# Fitting an antibody to the helices of FlgN

A helical protein surface poses an awkward chemical problem. Its charged and polar groups are already content in water, and a binder has to repay every one it buries. Our target was such a protein, the flagella synthesis protein FlgN from Proteus mirabilis.

The target sequence: MMEELRQTLDLQLSQLNTIAGILRAEQQLLCAGSIDINKLHEITEQKNFVLTALGHTDQKRQILSKQVGIDRPYQGQPFLADLWGQLVDLTEELKHLNQHNGLLLEQHITRNSETLHFLQKNHSPTLYGADGQAQRSILAGRKIQI

The starting antibody Fv: VH: QVQLQESGPGLVKPSETLSLTCTVSGFSISSGRWHWVRQAPGKGLEWLGVISYGGVTNYNTPFTSRLTISVDTSKNQFSLKLSSVTAADTAVYYCARQKASPFDHWGQGTLVTVSS VL: EIVLTQSPDFQSVTPKEKVTITCRASQSVGFSLHWYQQKPDQSPKLLIKHFSMLASGIPSRFSGSGSGTDFTLTINSLEAEDAATYYCQQSKNRRSTFGQGTKLEIK

The two are predicted to dock like this:
């Protein structure tokens, strides 16, 4: 039980580090001169998948904590307390980085909307950029929570 | 508003122990990570160590044998003890809060002189 | 140990000019690279967090960029009050190091 709780916290930390890598890749795409929409969609799907997995792992952590009779921030267990503190800090850092990437994306969407408006005047452009679902998914980014 | 304030003797004799306290207000000391950083006159910033969640410490390698960082949650304070000091330990000592990754709040600093 | 090397050590600059300060890490620091401004007889002040994000209350003439091991602080249109020493800092793996500092003076 205690070992399984520790392994669950280790898994959560690993999942957060995976999200950090995804956010770095996202930032690189957003800093390019033109956005690759297909790669950005892939990044968003990867981010959502790992965030969902993180949510399930956190539910397991809560169940195991109850079974062992301890709870966050695990003050009576120095190793678990430090591991939990690392999780909280990394989560907050990644929330800020995700929000920053969201602002970078909004700049590109604003410019792409202006380009799309120009194309609409000369043609009937495709609706992908005008599809509220695709734009909302890109702008929203997933919340990072524990 | 979070504020940090260093306190302690400004003069310490060689071979004795330098002891400083940082008093934290506006934030629970249990909810952050707490650092000591020093700056010798005319020199750059030197990280000394951290006390993290659960009382876990990490010290800069040159100081591992001489440095102790501790926390007193009832007083909302954390402390530095540096044993066997020499003139090379003369510096301005800062305490700082780490929330997430950066050091976002710093004390005003206190000069500690090591001299006979 | 991760060593941070800043360049230049010192720069004398005319107001309104663009200033660039670099920080090179001996290993990748990920997102954990931050910049601080220290004016004479003052504590360091957080300027830029996570290499590119302005801290609260910092003027937009400051910006940061970089990746991996090479990072840059830029001051676009230098003001007189920007005369200070600038430090980069890494905070990876529950440890920290600072660059040696870059002193900016106004001509």

Every structure and effect on binding here came from computational prediction, and none was measured in a laboratory. Numbering is sequential along each chain. Antibody residues are labelled heavy-chain or light-chain, and unlabelled residues belong to FlgN. Each round edited the best design so far, the incumbent.

## 1. Light-chain G30N, K92V and R94S

These edits changed the first and third light-chain loops, whose contacts were unknown because the starting antibody could not be placed reliably. Predicted binding surpassed that of the start, and all three were kept.

Light-chain S94 grazed Q86, while the other two made no stable contact. Shedding positive charge may have helped, but no single edit could be credited.

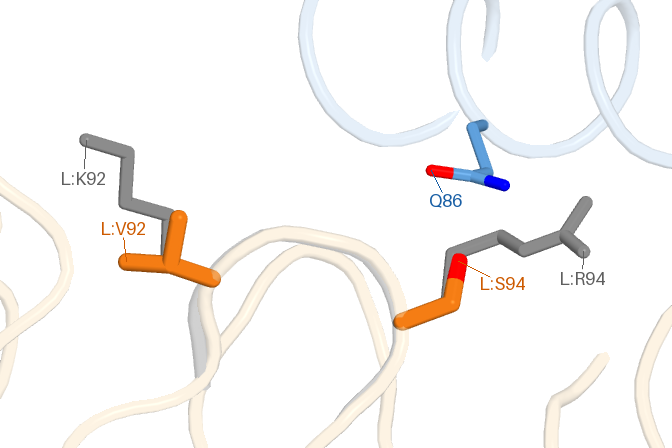
Light-chain R94S and K92V near Q86, with the old binder overlaid on the new pose, old side chains gray, new ones orange and target residues blue. The close-ups each come from a single predicted structure, whose polar contacts are dashed; the description keeps to bonds found in a majority of the models.

## 2. Heavy-chain S52R and Y53N, light-chain F31M

Heavy-chain S52 had hydrogen-bonded to D82, while heavy-chain Y53 lay against D82, G85 and Q86 and bonded to D89. Light-chain F31 touched A20 and L90. Together, the edits seemed to diminish predicted affinity sharply.

No credible pose remained, perhaps because several contacts were disturbed at once.

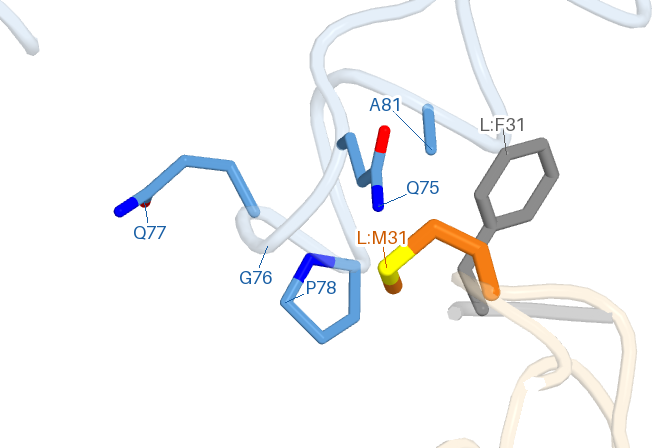
Light-chain F31M, overlaid on the new pose, near Q75, P78 and A81.

## 3. Heavy-chain P102A, light-chain F31Q and M53F

Heavy-chain P102 had no lasting contact, light-chain F31 rested on A20 and L90, and light-chain M53 on R24 and L97. The variant's modelled engagement faded drastically.

It could not be placed reliably, so lost packing and a loosened loop both remained possible explanations.

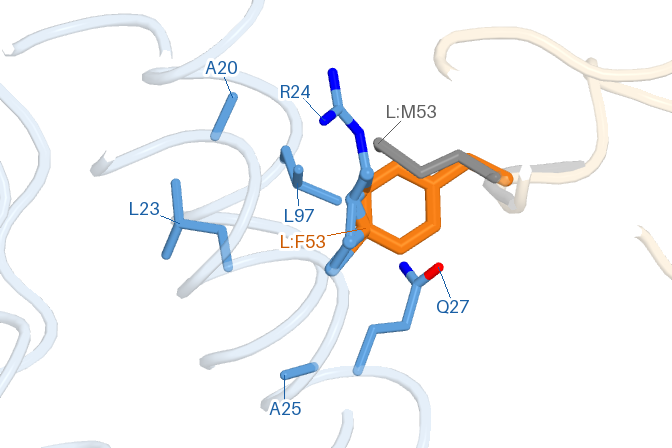
Light-chain M53F, overlaid on the new pose, near R24, Q27 and L97.

## 4. Heavy-chain V56S

This valine, in the second heavy-chain loop, sat against P78, F79 and D82. When we assessed the serine, the binder was predicted to underperform the incumbent by far.

No dependable pose emerged. Proline and phenylalanine offer a greasy surface, which a small hydroxyl side chain presumably covered poorly.

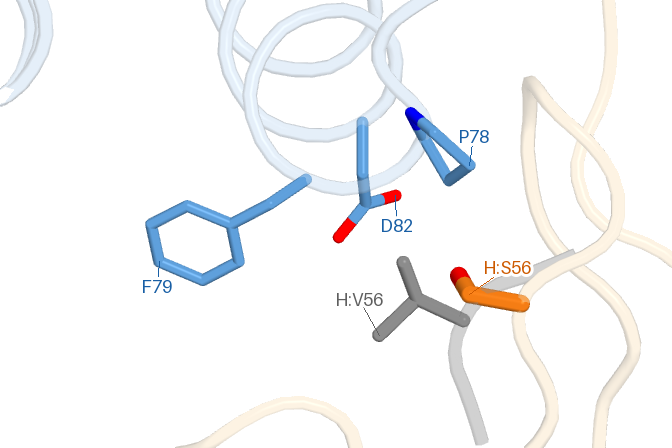
Heavy-chain V56S beside P78, F79 and D82.

## 5. Heavy-chain S101L

This serine, in the third heavy-chain loop, had no steady partner on FlgN. Compared with the incumbent, the edit was predicted to enhance affinity, and it was carried forward.

The leucine only brushed L90. It may have buried a little nonpolar surface, though so faint a contact hardly explained the gain.

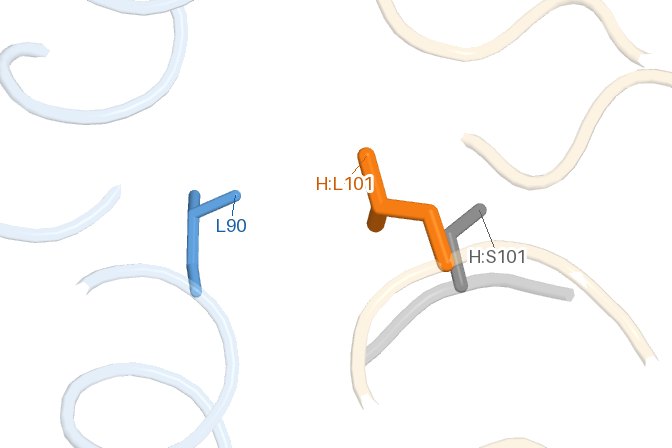
Heavy-chain S101L beside L90.

## 6. Heavy-chain V56S

The same edit returned on the new incumbent, where the valine touched P78 and D82. The prediction flagged it as looser.

The pose shifted, and serine merely skimmed both residues. Heavy-chain R33 gained a salt bridge to D82, while heavy-chain Y53 lost its hydrogen bond to D89. Again, the valine's packing appeared hard to replace.

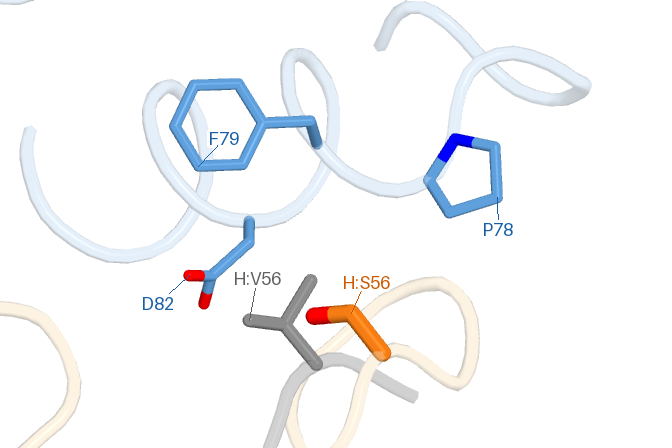
Heavy-chain V56S with P78, F79 and D82.

## 7. Heavy-chain S52Y

Here the serine that hydrogen-bonded to D82 became tyrosine. Computed binding trailed far behind that of the incumbent.

No convincing pose was found. Both tyrosine and the earlier arginine may have been too bulky, although only tyrosine was tested alone.

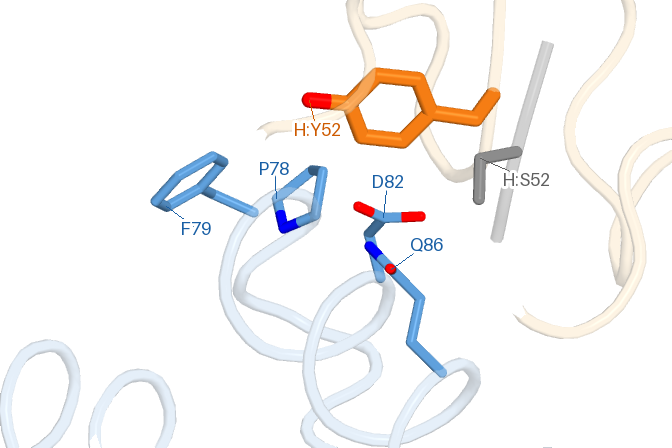
Heavy-chain S52Y near F79, D82 and Q86.

## 8. Light-chain V92K

This edit restored the original lysine where valine had made no stable contact. It seemed to leave predicted affinity intact, and the incumbent kept its valine.

Lysine found no partner either, which suggested that this position had contributed little in round 1.

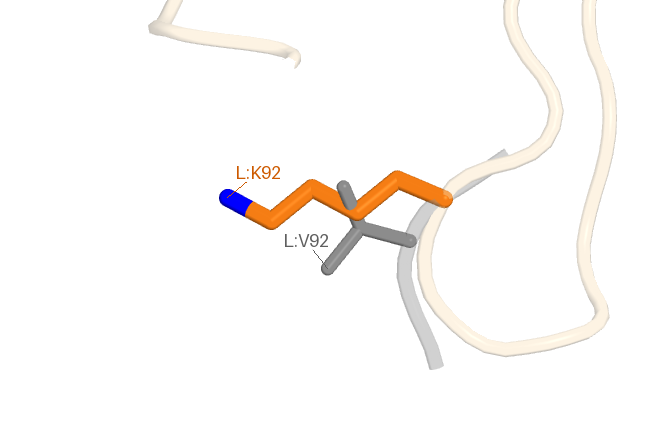
Light-chain V92K, with no target residue close enough to draw.

## 9. Light-chain F31L

The phenylalanine, in the first light-chain loop, now lay against A20 and R24. With leucine, modelled engagement intensified slightly, and this variant became the incumbent.

Leucine still leaned on R24. Among other changes, R24 gained hydrogen bonds to light-chain H50 and, through a backbone contact, light-chain N30, while losing one to light-chain S52. Heavy-chain A100 gained a backbone bond to D89. The smaller side chain perhaps let the loops settle better.

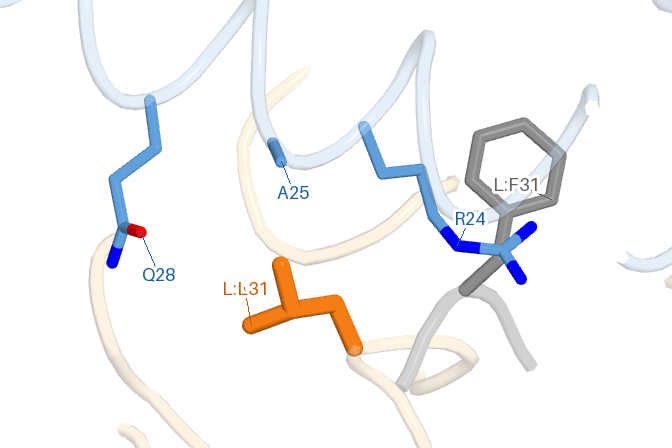
Light-chain F31L, overlaid on the new pose, near R24, A25 and Q28.

## 10. Light-chain L31Q

That leucine against R24 next became glutamine. On assessment, the binder was predicted to underperform the incumbent.

Glutamine kept the R24 contact and hydrogen-bonded to Q28, but backbone bonds to Q27, Q28 and D89 disappeared elsewhere. The new bond probably could not repay those losses and the cost of drawing an amide out of water.

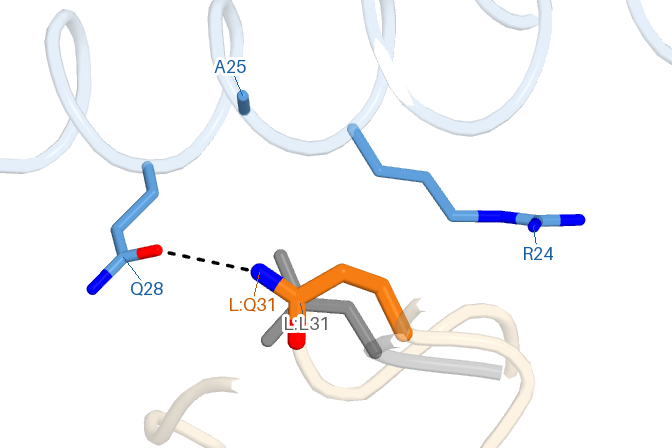
Light-chain L31Q beside R24, A25 and Q28.

## 11. Heavy-chain K99H

This lysine, in the third heavy-chain loop, formed salt bridges with D89 and E92. Compared with the incumbent, histidine was predicted to reduce affinity greatly.

It rested on D89 in a shifted pose, with both bridges gone. Shorter and mostly neutral, histidine likely lacked the reach and charge for this acidic pair.

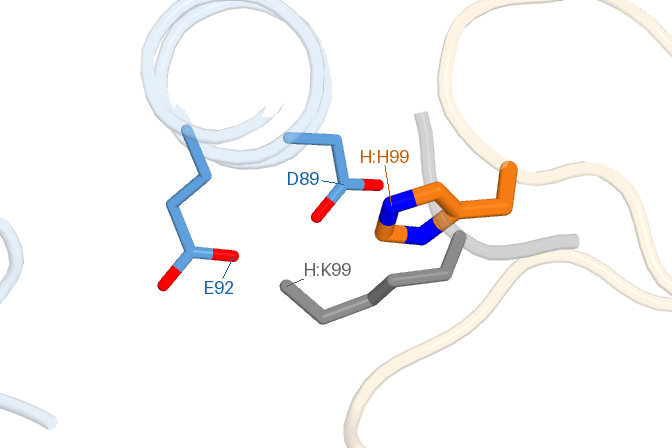
Heavy-chain K99H beside D89 and E92.

## 12. Heavy-chain V56R, light-chain L31Y and F51D

Heavy-chain V56 had covered P78, F79 and D82, light-chain L31 touched R24, and light-chain F51 lay on R24 and Q28. The prediction flagged the trio as probably looser than the incumbent.

The new arginine formed a salt bridge to D82, the aspartate formed one to R24, and the tyrosine met N17. Exposed ion pairs may have been a poor trade for nonpolar packing, but the edits could not be separated.

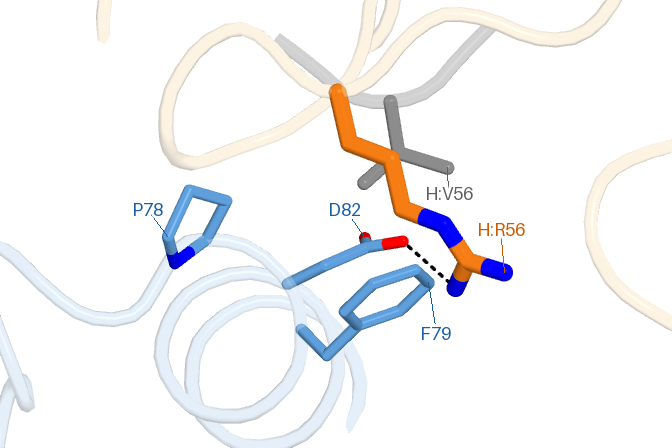
Heavy-chain V56R beside P78, F79 and D82.

## 13. Heavy-chain Q98H and K99Y, light-chain H50D

Heavy-chain Q98 had grazed D89, and heavy-chain K99 bridged D89 and E92. Light-chain H50 hydrogen-bonded to R24, Q27 and E93 and touched L97. Predicted binding fell far short of the incumbent's.

No reliable pose survived. Losing the lysine might have sufficed, given round 11, and an aspartate near E93 could have added repulsion.

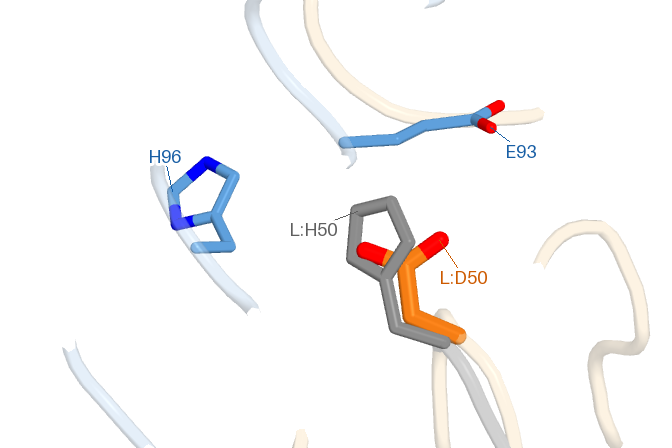
Light-chain H50D, overlaid on the new pose, near E93 and H96.

## 14. Light-chain M53Q

This methionine, in the second light-chain loop, nestled against L97 and H100. Glutamine seemed to diminish computed affinity.

It hydrogen-bonded to H96 instead. Since the two side chains are similar in length, the loss of nonpolar contact was the likely cause.

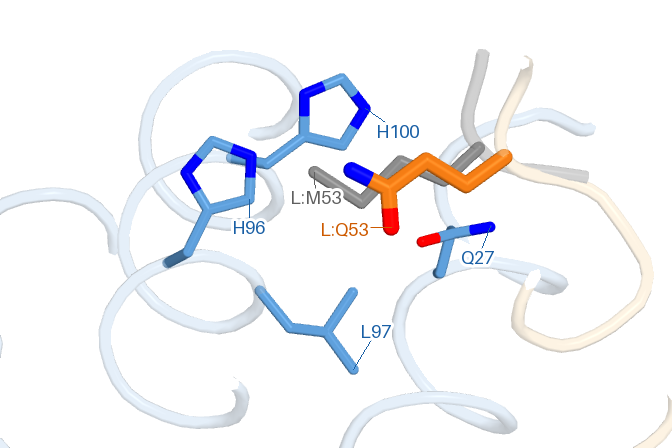
Light-chain M53Q near H96, L97 and H100.

## 15. Light-chain S32Y

This serine made only glancing contact with R24. With tyrosine, modelled engagement faded steeply.

The antibody could no longer be placed with confidence. Perhaps the position had no room for a ring, though there were no contacts to confirm it.

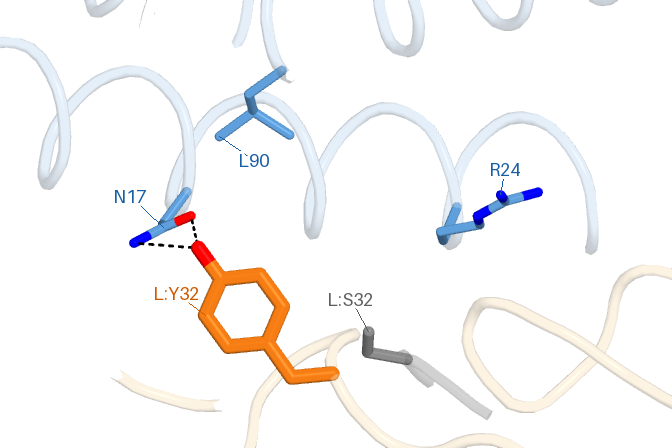
Light-chain S32Y near N17, R24 and L90.

## 16. Light-chain H50Q

The histidine contacting R24, Q27, E93 and L97 now changed alone. Assessed with glutamine, the binder was predicted to perform like the incumbent, which stayed in place.

Glutamine retained only the hydrogen bond to E93, while light-chain S52 picked up one to R24. A neutral hydrogen-bonding side chain was apparently enough here.

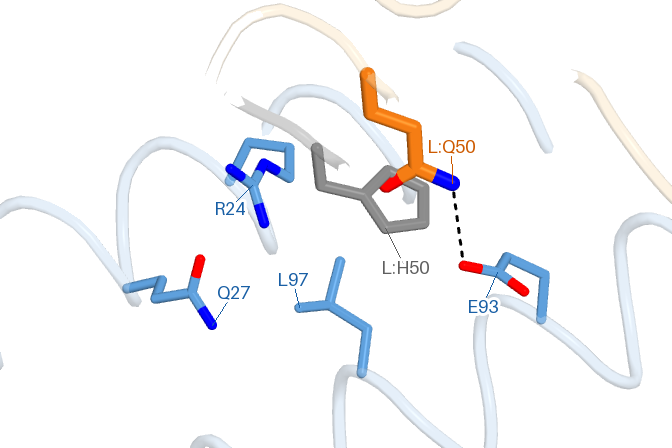
Light-chain H50Q among R24, Q27, E93 and L97.

## 17. Light-chain F51T

This phenylalanine lay across R24 and Q28. Relative to the incumbent, threonine was predicted to reduce affinity.

It made no lasting contact, the pose moved, and the hydrogen bonds around R24 were rearranged. The broad ring had probably offered that arginine a shelf that threonine could not.

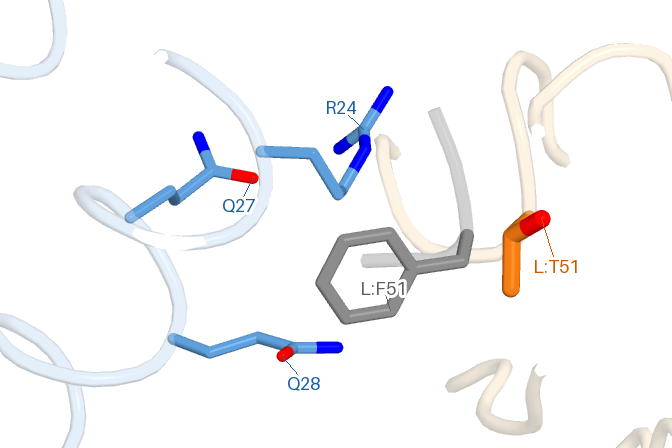
Light-chain F51T near R24, Q27 and Q28.

## What the predictions favored

The best design came from round 9 and carried heavy-chain S101L with light-chain G30N, F31L, K92V and R94S. It was predicted to bind far better than the start, with moderate confidence in its interface.

Its sequence: VH: QVQLQESGPGLVKPSETLSLTCTVSGFSISSGRWHWVRQAPGKGLEWLGVISYGGVTNYNTPFTSRLTISVDTSKNQFSLKLSSVTAADTAVYYCARQKALPFDHWGQGTLVTVSS VL: EIVLTQSPDFQSVTPKEKVTITCRASQSVNLSLHWYQQKPDQSPKLLIKHFSMLASGIPSRFSGSGSGTDFTLTINSLEAEDAATYYCQQSVNSRSTFGQGTKLEIK

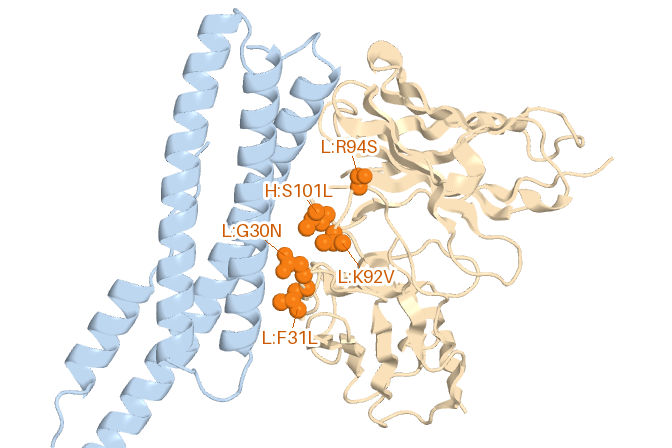
The whole final complex, with FlgN pale blue, the antibody pale orange and side chains that differ from the start as orange spheres.

Along FlgN's acidic stretch, the predictions favored a long, positive side chain at heavy-chain 99 for D89 and E92, and a small hydrogen-bond donor at heavy-chain 52 for D82. Either histidine or glutamine at light-chain 50 served E93. Heavy-chain Y53 lay on D82, G85 and Q86, and light-chain K49 paired with E93, though neither was tested alone.

Around those polar contacts, they favored nonpolar packing: valine at heavy-chain 56 on P78 and F79, methionine at light-chain 53 on L97 and H100, and leucine at heavy-chain 101 near L90. R24 was best served by phenylalanine at light-chain 51 and, narrowly, leucine at light-chain 31.

They argued against bulk at heavy-chain 52 or light-chain 32, against removing the charge at heavy-chain 99, and against giving up nonpolar contact for a new hydrogen bond.